The target is a YugN-like family protein from unclassified Rothia.

Target sequence: MAQDTGIKEVSYALAREFGWELEYNGGLELDGEFLDDADLSRTFRVGGRAHRYVLNLSFDDTTAYGYTLLEEPESPNPVPAAFGGELFVPASGTTITEKYYFTSPEDMVAEARTALTALLKKVS

Starting binder: SEELRALLLKIVMKYLKFKKQVPKSSVDILLRDLKLFIEEFDKAKTDDEKRDVVDRLKDYLKLVLGVEIDPSISDDDVRDVIQRFVNFIEKNQ

Co-folded model of the target and the binder:
Amino acid sequence: MAQDTGIKEVSYALAREFGWELEYNGGLELDGEFLDDADLSRTFRVGGRAHRYVLNLSFDDTTAYGYTLLEEPESPNPVPAAFGGELFVPASGTTITEKYYFTSPEDMVAEARTALTALLKKVS
Amino acid sequence: SEELRALLLKIVMKYLKFKKQVPKSSVDILLRDLKLFIEEFDKAKTDDEKRDVVDRLKDYLKLVLGVEIDPSISDDDVRDVIQRFVNFIEKNQ
Repeated sequence: MAQDTGIKEVSYALAREFGWELEYNGGLELDGEFLDDADLSRTFRVGGRAHRYVLNLSFDDTTAYGYTLLEEPESPNPVPAAFGGELFVPASGTTITEKYYFTSPEDMVAEARTALTALLKKVS
Repeated sequence: SEELRALLLKIVMKYLKFKKQVPKSSVDILLRDLKLFIEEFDKAKTDDEKRDVVDRLKDYLKLVLGVEIDPSISDDDVRDVIQRFVNFIEKNQ
């Protein structure tokens, strides 16, 4: 049954459905509990220039924490560090859409699929 | 509490995205800076000094991770959430 399918398996299925690459980082420990982080990515040529897009999903076995669809910047911005030196931060405006705090993993995946579909209409 | 766990999760999710988009040296500096903010908070002798540290920490989190912290969250709770975040970064390196 679909609800017996783990969110991990859904991330693989979503990557397969859209033909995106998947990087899965399972077993991240937060306060003695574990969460998973999955990135789906693909590069498209838009107007003759390469654009890389990333869909990030964050969840554990039972909880859908959220998703972010972003365009990966080519050049992050340097900023002053708080205690000397510099660090880089992502360029502003790279997030296409994101949402957090889903009550259901199914809803998170459905909204992420909708976001991917909308992106594909623009870049294909 | 649920509010503080939600904040911690939001910070972690923003960090995981940050980590993918920046050089490793920037992740190392983020960790260093967070530890120094906690150290300054713990050394502060007055509530006004602690408030100043937390205000600077909030500005830093907004600049670097794009995280805004609800003003209703106490300074002590912010410090504690950031310590839990530091623990996450160190444990998952």

All structures and binding outcomes here come from computation, not measurement.

## Step 1: Leu9→Ile and Phe88→Asp

In the starting binder, our first reference, Leu9 rests on target Leu30 and Tyr65, while Phe88 covers target Leu28, Glu29 and Leu30.

The variant's predicted grip on the target loosens, so neither mutation is kept. Ile9 only grazes the target, Asp88 retains just target Leu30, and binder Lys91 loses its salt bridge to target Glu29. Putting a carboxylate beside leucines and a glutamate is a plausible cost, though the two mutations are not separated.

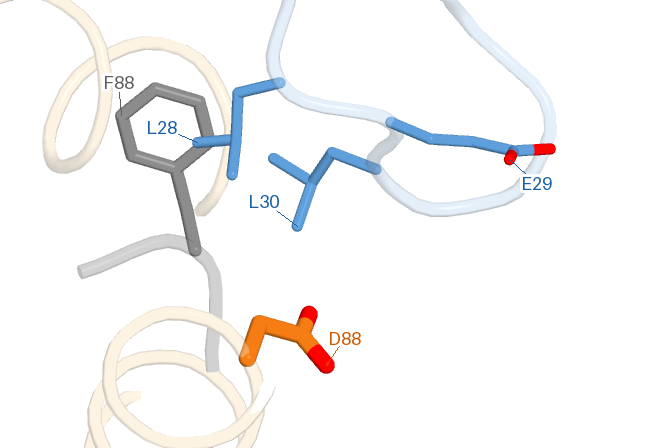
Phe88→Asp beside target Leu28, Glu29 and Leu30, with the old side chain gray, the new one orange and target residues blue. Here and below, any dashes link polar atoms that lie close in one sampled model; some don't hold up in repeat predictions, and the text doesn't count them.

## Step 2: Pro23→Val and Ser26→Val

Binder Pro23, in the loop after helix 1, touches target Phe88. Ser26, in helix 2, hydrogen-bonds to that residue's backbone and contacts target Leu87.

Interaction is predicted to be strongly disfavoured, and the reference stands. Val23 has no stable contact, and Val26 keeps target Leu87 but loses the hydrogen bond. Valine offers neither proline's ring nor serine's hydroxyl, either of which may help seat this loop.

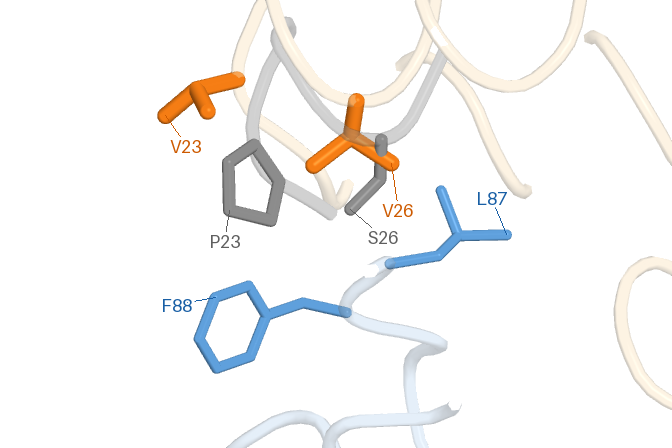
Ser26→Val and Pro23→Val with target Leu87 and Phe88.

## Step 3: Leu30→Glu and Asn92→Lys

The binder's Leu30 only brushes target Leu87. Its Asn92, in helix 4, touches target Leu28 and hydrogen-bonds to the backbone of target Glu29.

Carrying both mutations, the binder forms a weaker modelled interaction than the reference, and they are dropped. Glu30 still brushes target Leu87, while Lys92 keeps target Leu28 without the hydrogen bond. Losing that bond may matter, as may adding charge at a formerly hydrophobic position.

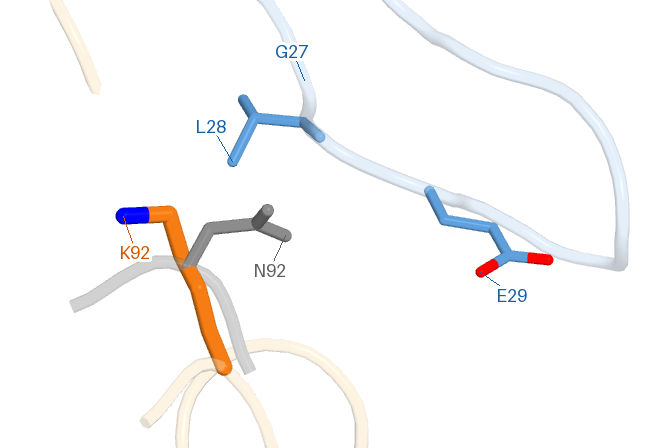
Asn92→Lys near target Gly27, Leu28 and Glu29.

## Step 4: Pro23→Ile and Glu40→Ile

Binder Pro23 sits against target Phe88, and Glu40, in helix 2, against target Phe83.

Computed binding comes out far weaker than for the reference, which stays. Neither isoleucine holds a steady contact, and binder Val22 loses target Val89. New contacts elsewhere, including binder Arg56 on target Phe83, apparently do not compensate. Extra hydrophobicity seems of little use when the side chains miss the target.

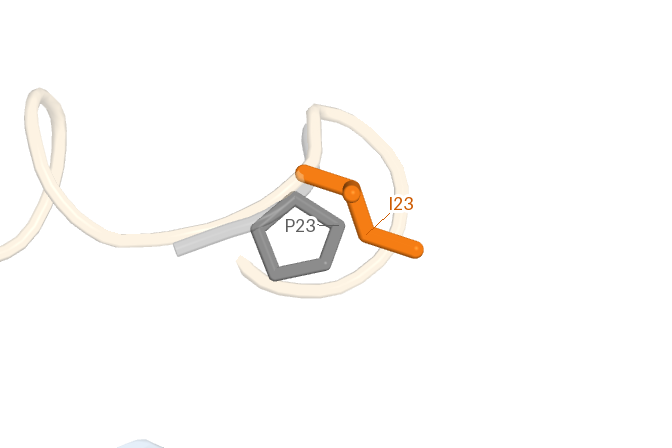
Pro23→Ile, with the old binder overlaid on the new pose and no target residue near enough to draw.

## Step 5: Val64→Trp and Asn92→Leu

Val64, in binder helix 3, nestles against target Leu87 and Val89. Binder Asn92 touches target Leu28 and bonds to the Glu29 backbone.

The predicted grip loosens sharply, and the pair is discarded. The binder cannot be placed reliably, so there are no new contacts to interpret. Tryptophan may be too large for the valine's space, and leucine's side chain cannot hydrogen-bond.

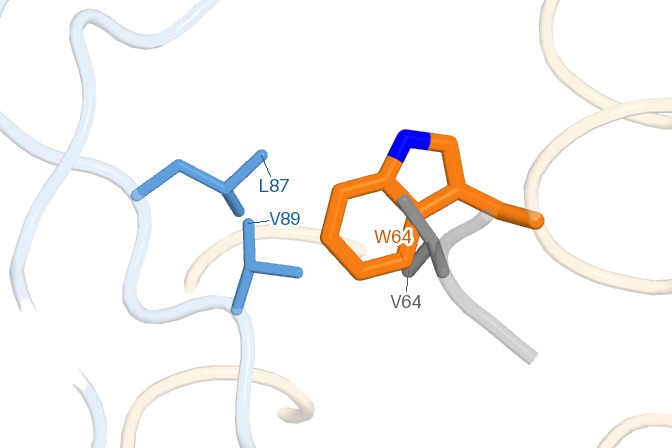
Val64→Trp with target Leu87 and Val89.

## Step 6: Leu9→Ile and Gln21→Tyr

Both positions lie in binder helix 1. Leu9 contacts target Leu30 and Tyr65, and Gln21 meets target Leu70, Pro73 and Pro90.

Interaction is predicted to be favoured, and this variant becomes the reference. Ile9 keeps target Tyr65, while Tyr21 keeps the glutamine's partners and adds target Glu72. An aromatic ring plausibly suits this leucine and proline surface. Ile9 also appears in the weaker variant of step 1, which points toward Tyr21 without isolating it.

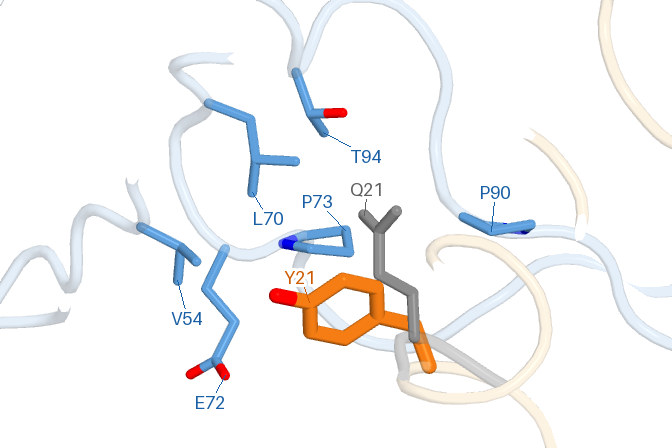
Gln21→Tyr among target Leu70, Glu72, Pro73 and Pro90.

## Step 7: Met13→Phe and Val22→Asn

Binder Met13 now lies on target Ser58, Gly66 and Tyr100. Val22, in the binder's loop, touches target Phe88, Val89 and Pro90.

The modelled interaction is much weaker than that of the reference, so neither mutation stays. Phe13 contacts target Asp37 and Ser58 and leaves Tyr100, while Asn22 retains only target Phe88. A rigid ring may fit poorly where a flexible chain lay, and an amide is probably a poor match for the hydrophobic patch.

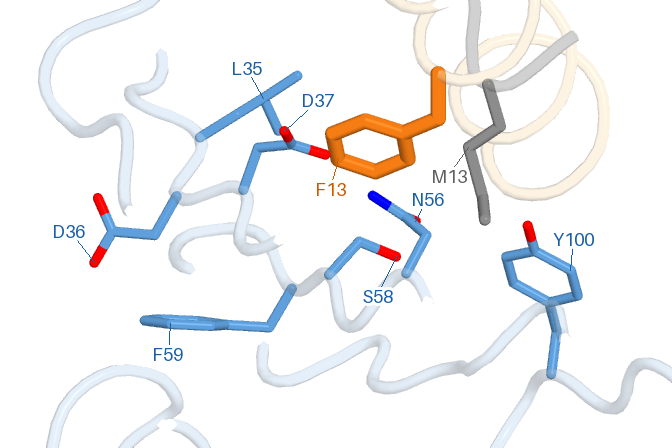
Met13→Phe with target Asp37, Ser58, Phe59 and Tyr100.

## Step 8: Leu30→Lys and Arg84→Asn

Binder Leu30 makes glancing contact with target Leu87, and Arg84, in helix 4, forms a salt bridge with target Asp31.

Predicted binding comes out far weaker, and the reference is unchanged. No trustworthy pose emerges to explain why. Asparagine cannot form the salt bridge, and since both variants with a charge at binder position 30 fare poorly, that leucine may support the binder's own fold.

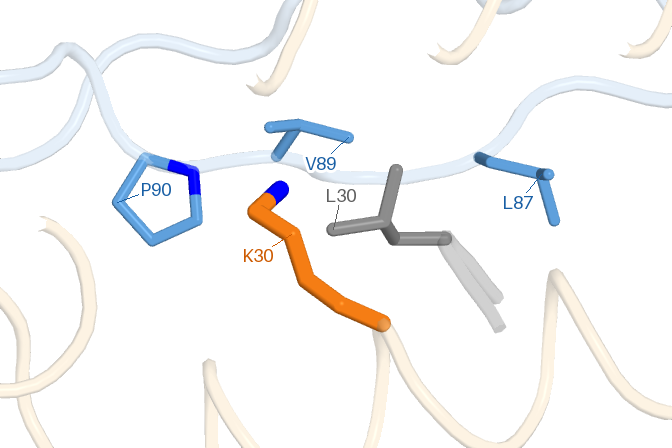
Leu30→Lys with target Leu87, Val89 and Pro90.

## Step 9: Ala6→Lys and Phe88→Trp

Binder Ala6 touches target Tyr101 and hydrogen-bonds to it through its own backbone. Binder Phe88 spans target Leu28, Glu29 and Leu30.

The computed grip loosens greatly, and both mutations are set aside. Lys6 meets target Thr62 instead of Tyr101, and binder Met13 loses target Gly66 and Tyr100. Trp88 keeps both leucines and bonds to the backbone of target Glu29. The losses cluster along helix 1, suggesting that one or both larger residues displace it.

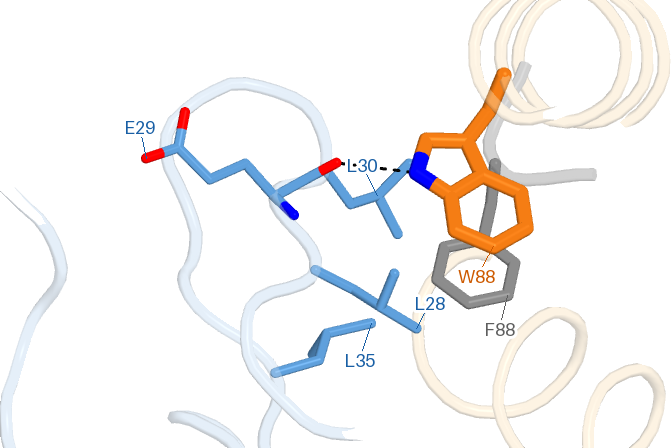
Phe88→Trp beside target Leu28, Glu29, Leu30 and Leu35.

## Step 10: Ile9→Gln and Tyr21→Phe

Binder Ile9 contacts target Tyr65, and binder Tyr21 lies across target Leu70, Glu72, Pro73 and Pro90.

Interaction is expected to be disfavoured, so the reference holds. Gln9 merely skims target Leu30 and Leu35, and Phe21 loses target Pro73. The cost could come from poorer hydrophobic packing at position 9, the missing hydroxyl at 21, or both.

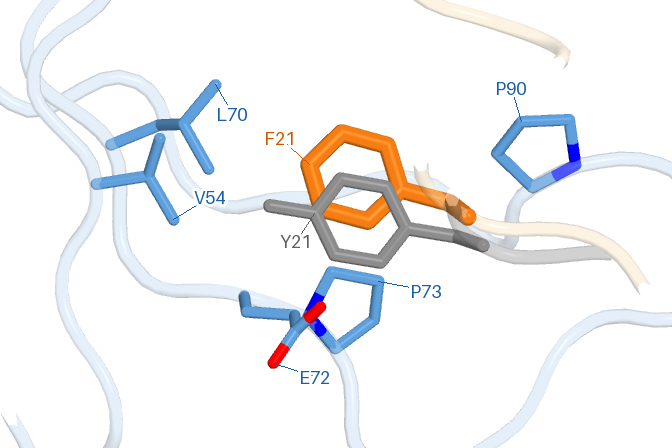
Tyr21→Phe among target Leu70, Glu72, Pro73 and Pro90.

## Step 11: Ala6→Pro and Leu16→Met

In binder helix 1, Ala6 touches and hydrogen-bonds to target Tyr101, while Leu16 contacts target Leu28 and Asp37.

Carrying this pair, the binder forms a stronger predicted interaction and becomes the reference. Pro6 rests on target Tyr101 without the hydrogen bond, Met16 keeps only target Leu28, and binder Lys20 loses its salt bridge to target Asp37. These contacts do not explain the gain, although proline rings often stack well against tyrosine.

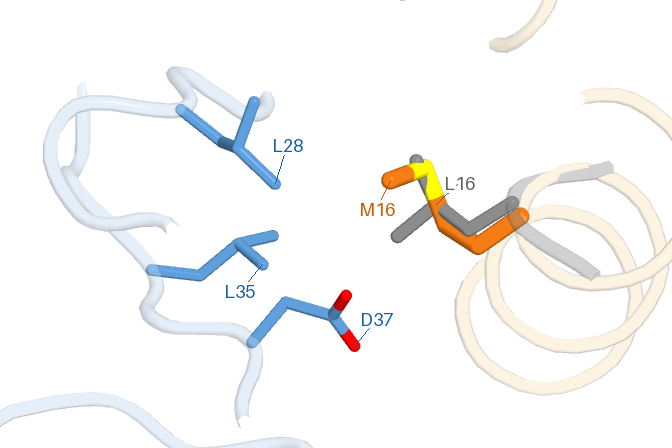
Leu16→Met near target Leu28, Leu35 and Asp37.

## Step 12: Met13→Gln and Leu63→Ile

Binder Met13 now contacts target Ser58, Tyr65, Gly66, Tyr67 and Tyr100. Leu63, in binder helix 3, touches target Val79.

Modelled binding comes out weaker than for the reference, and the variant is dropped. Gln13 keeps only target Ser58 and Tyr100, while Ile63 still reaches target Val79. Lost packing with no hydrogen bond in return may hurt at position 13, and a β-branched residue may suit helix 3 less well.

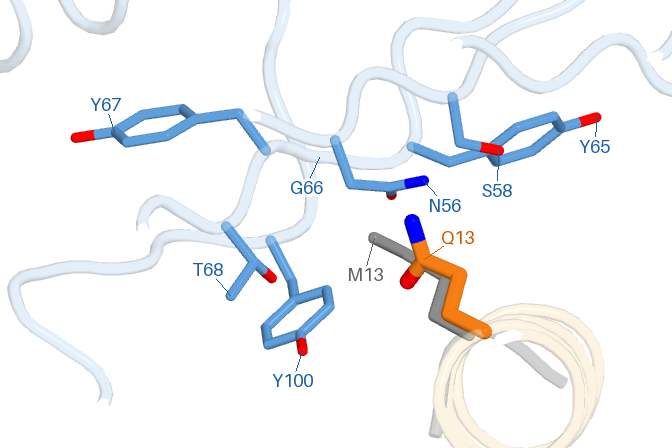
Met13→Gln with target Ser58, Tyr65, Gly66, Tyr67 and Tyr100.

## Step 13: Lys10→Phe and Met13→Gln

Binder Lys10 leans on target Tyr100. One helical turn along, Met13 touches the same tyrosine, plus target Ser58 and Tyr65 through Tyr67.

The predicted grip tightens, and both mutations enter the reference. Phe10 contacts target Tyr100 and Tyr101. Gln13 hydrogen-bonds to the side chain and backbone of target Ser58 and touches target Phe59 and Tyr100. Given step 12, glutamine's value seems to depend on its company. Aromatic packing by Phe10 may supply the gain, or position Gln13 to make those bonds.

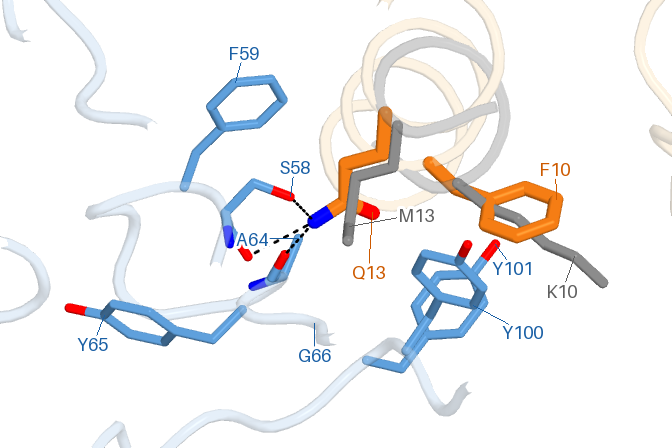
Met13→Gln and Lys10→Phe with target Ser58, Phe59, Tyr100 and Tyr101.

## Step 14: Pro23→Ser and Phe37→Leu

Binder Pro23 meets target Phe88, while Phe37, in helix 2, covers target loop residues Ala82 and Phe83.

Interaction is computed to be disfavoured, leaving the reference in place. Ser23 finds no lasting partner, Leu37 loses target Ala82, and binder Val22 comes off target Phe88. Every replacement of Pro23 loses its contact, suggesting that proline shapes this loop, though each comes with a second mutation.

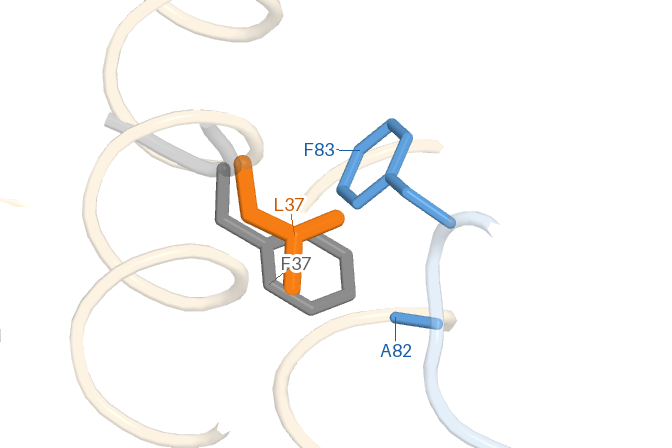
Phe37→Leu beside target Ala82 and Phe83.

## Step 15: Tyr21→Glu and Glu40→Asp

Binder Tyr21 covers target Leu70, Glu72, Pro73 and Pro90, and binder Glu40 reaches target Phe83.

The predicted interaction is weaker than that of the reference, so neither mutation is carried forward. Glu21 keeps only the prolines, and the shorter Asp40 hardly reaches target Phe83. Both give up packing surface, and Glu21 may also be repelled by target Glu72.

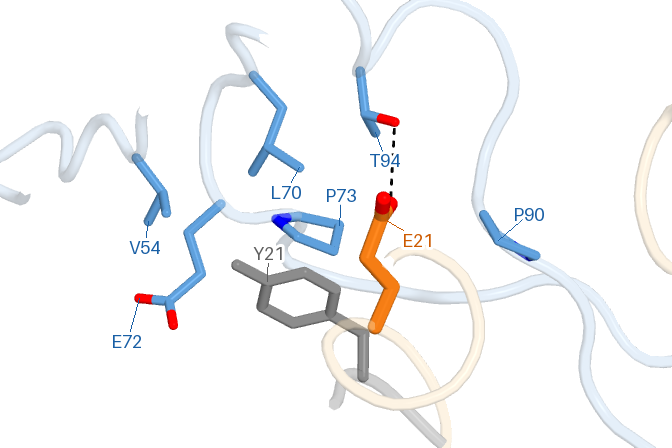
Tyr21→Glu among target Leu70, Glu72, Pro73 and Pro90.

## Step 16: Arg5→Phe and Leu8→Glu

Early in binder helix 1, Arg5 forms a salt bridge with target Glu33, and Leu8 touches target Leu30.

Predicted binding comes out about equal to that of the reference, which is retained. Phe5 lies against target Glu33, and Glu8 sits near the like charge of target Asp31. These contacts look less favourable than the outcome suggests, so this end of the helix may be tolerant, or the effects may offset each other.

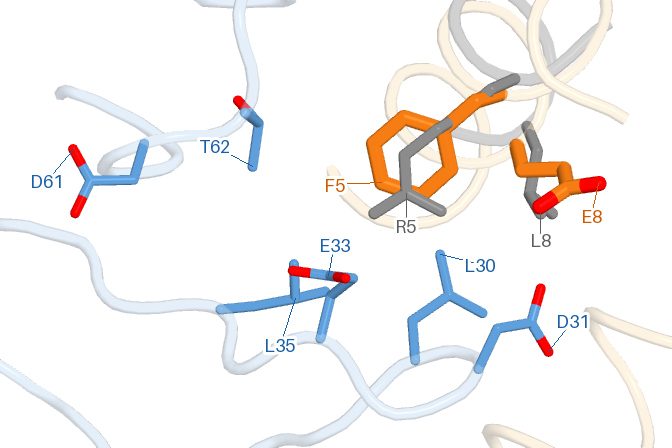
Arg5→Phe and Leu8→Glu near target Leu30, Asp31 and Glu33.

## Step 17: Lys17→Tyr and Lys20→Tyr

Binder Lys17 lies along target Thr68 and Leu70 and pairs with target Glu98. Binder Lys20 forms salt bridges with target Asp37 and Asp39.

The modelled grip loosens drastically, and the variant is rejected. Tyr17 touches target Leu70 and Pro90 and hydrogen-bonds to target Thr94, while Tyr20 bonds to target Arg52. These contacts probably cannot replace the charge pairing with the target's acidic strands.

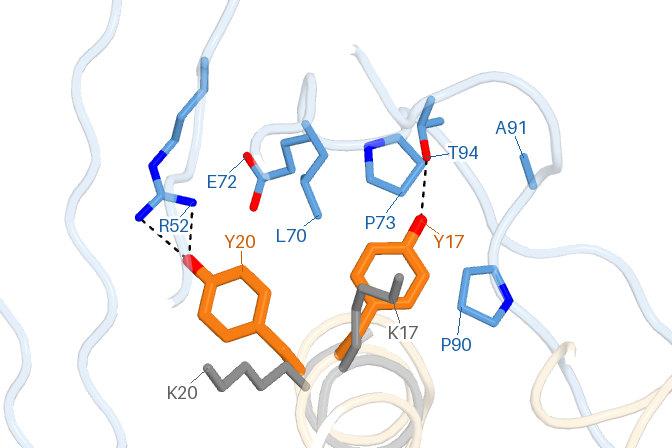
Lys17→Tyr and Lys20→Tyr with target Arg52, Leu70, Pro90 and Thr94.

## What the predictions favour

The best design is the one from step 13, predicted to bind far better than the start and with a confidently modelled interface. It carries Ala6→Pro, Leu9→Ile, Lys10→Phe, Met13→Gln, Leu16→Met and Gln21→Tyr.

Final binder: SEELRPLLIFIVQKYMKFKKYVPKSSVDILLRDLKLFIEEFDKAKTDDEKRDVVDRLKDYLKLVLGVEIDPSISDDDVRDVIQRFVNFIEKNQ

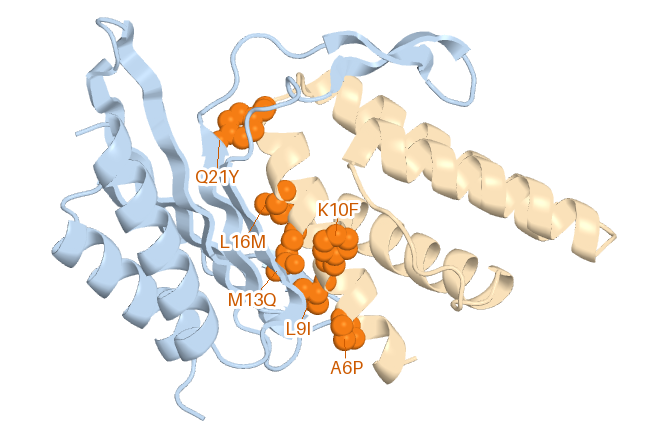
The final complex, with the target pale blue, the binder pale orange and side chains that differ from the start as orange spheres.

Because mutations come in pairs, preferences at single positions are inferences. Along binder helix 1, the predictions favour proline at 6 and phenylalanine at 10 against the target's Tyr100 and Tyr101 patch, with hydrophobic chains at 9 and 16 facing target leucines. Alongside Phe10, they favour glutamine at 13, bonding to target Ser58. They also favour lysines at 17 and 20 for target Glu98, Asp37 and Asp39, and tyrosine at 21 over target Leu70, Pro73 and Pro90.

Elsewhere they favour keeping the starting residues. Binder Val22, Pro23, Ser26 and Val64 hold the target's Leu87 to Pro90 stretch, and binder Phe37 and Glu40 cover target Phe83. Binder Arg84, Phe88 and Asn92 bring a positive charge, a ring and a hydrogen-bonding amide to target Leu28 through Asp31.

On the binder, the predictions argue against replacing Pro23, removing the lysines at 17 and 20 together, placing charge at 21, 30 or 88, and introducing lysine at 6 or large rings at 13 or 64.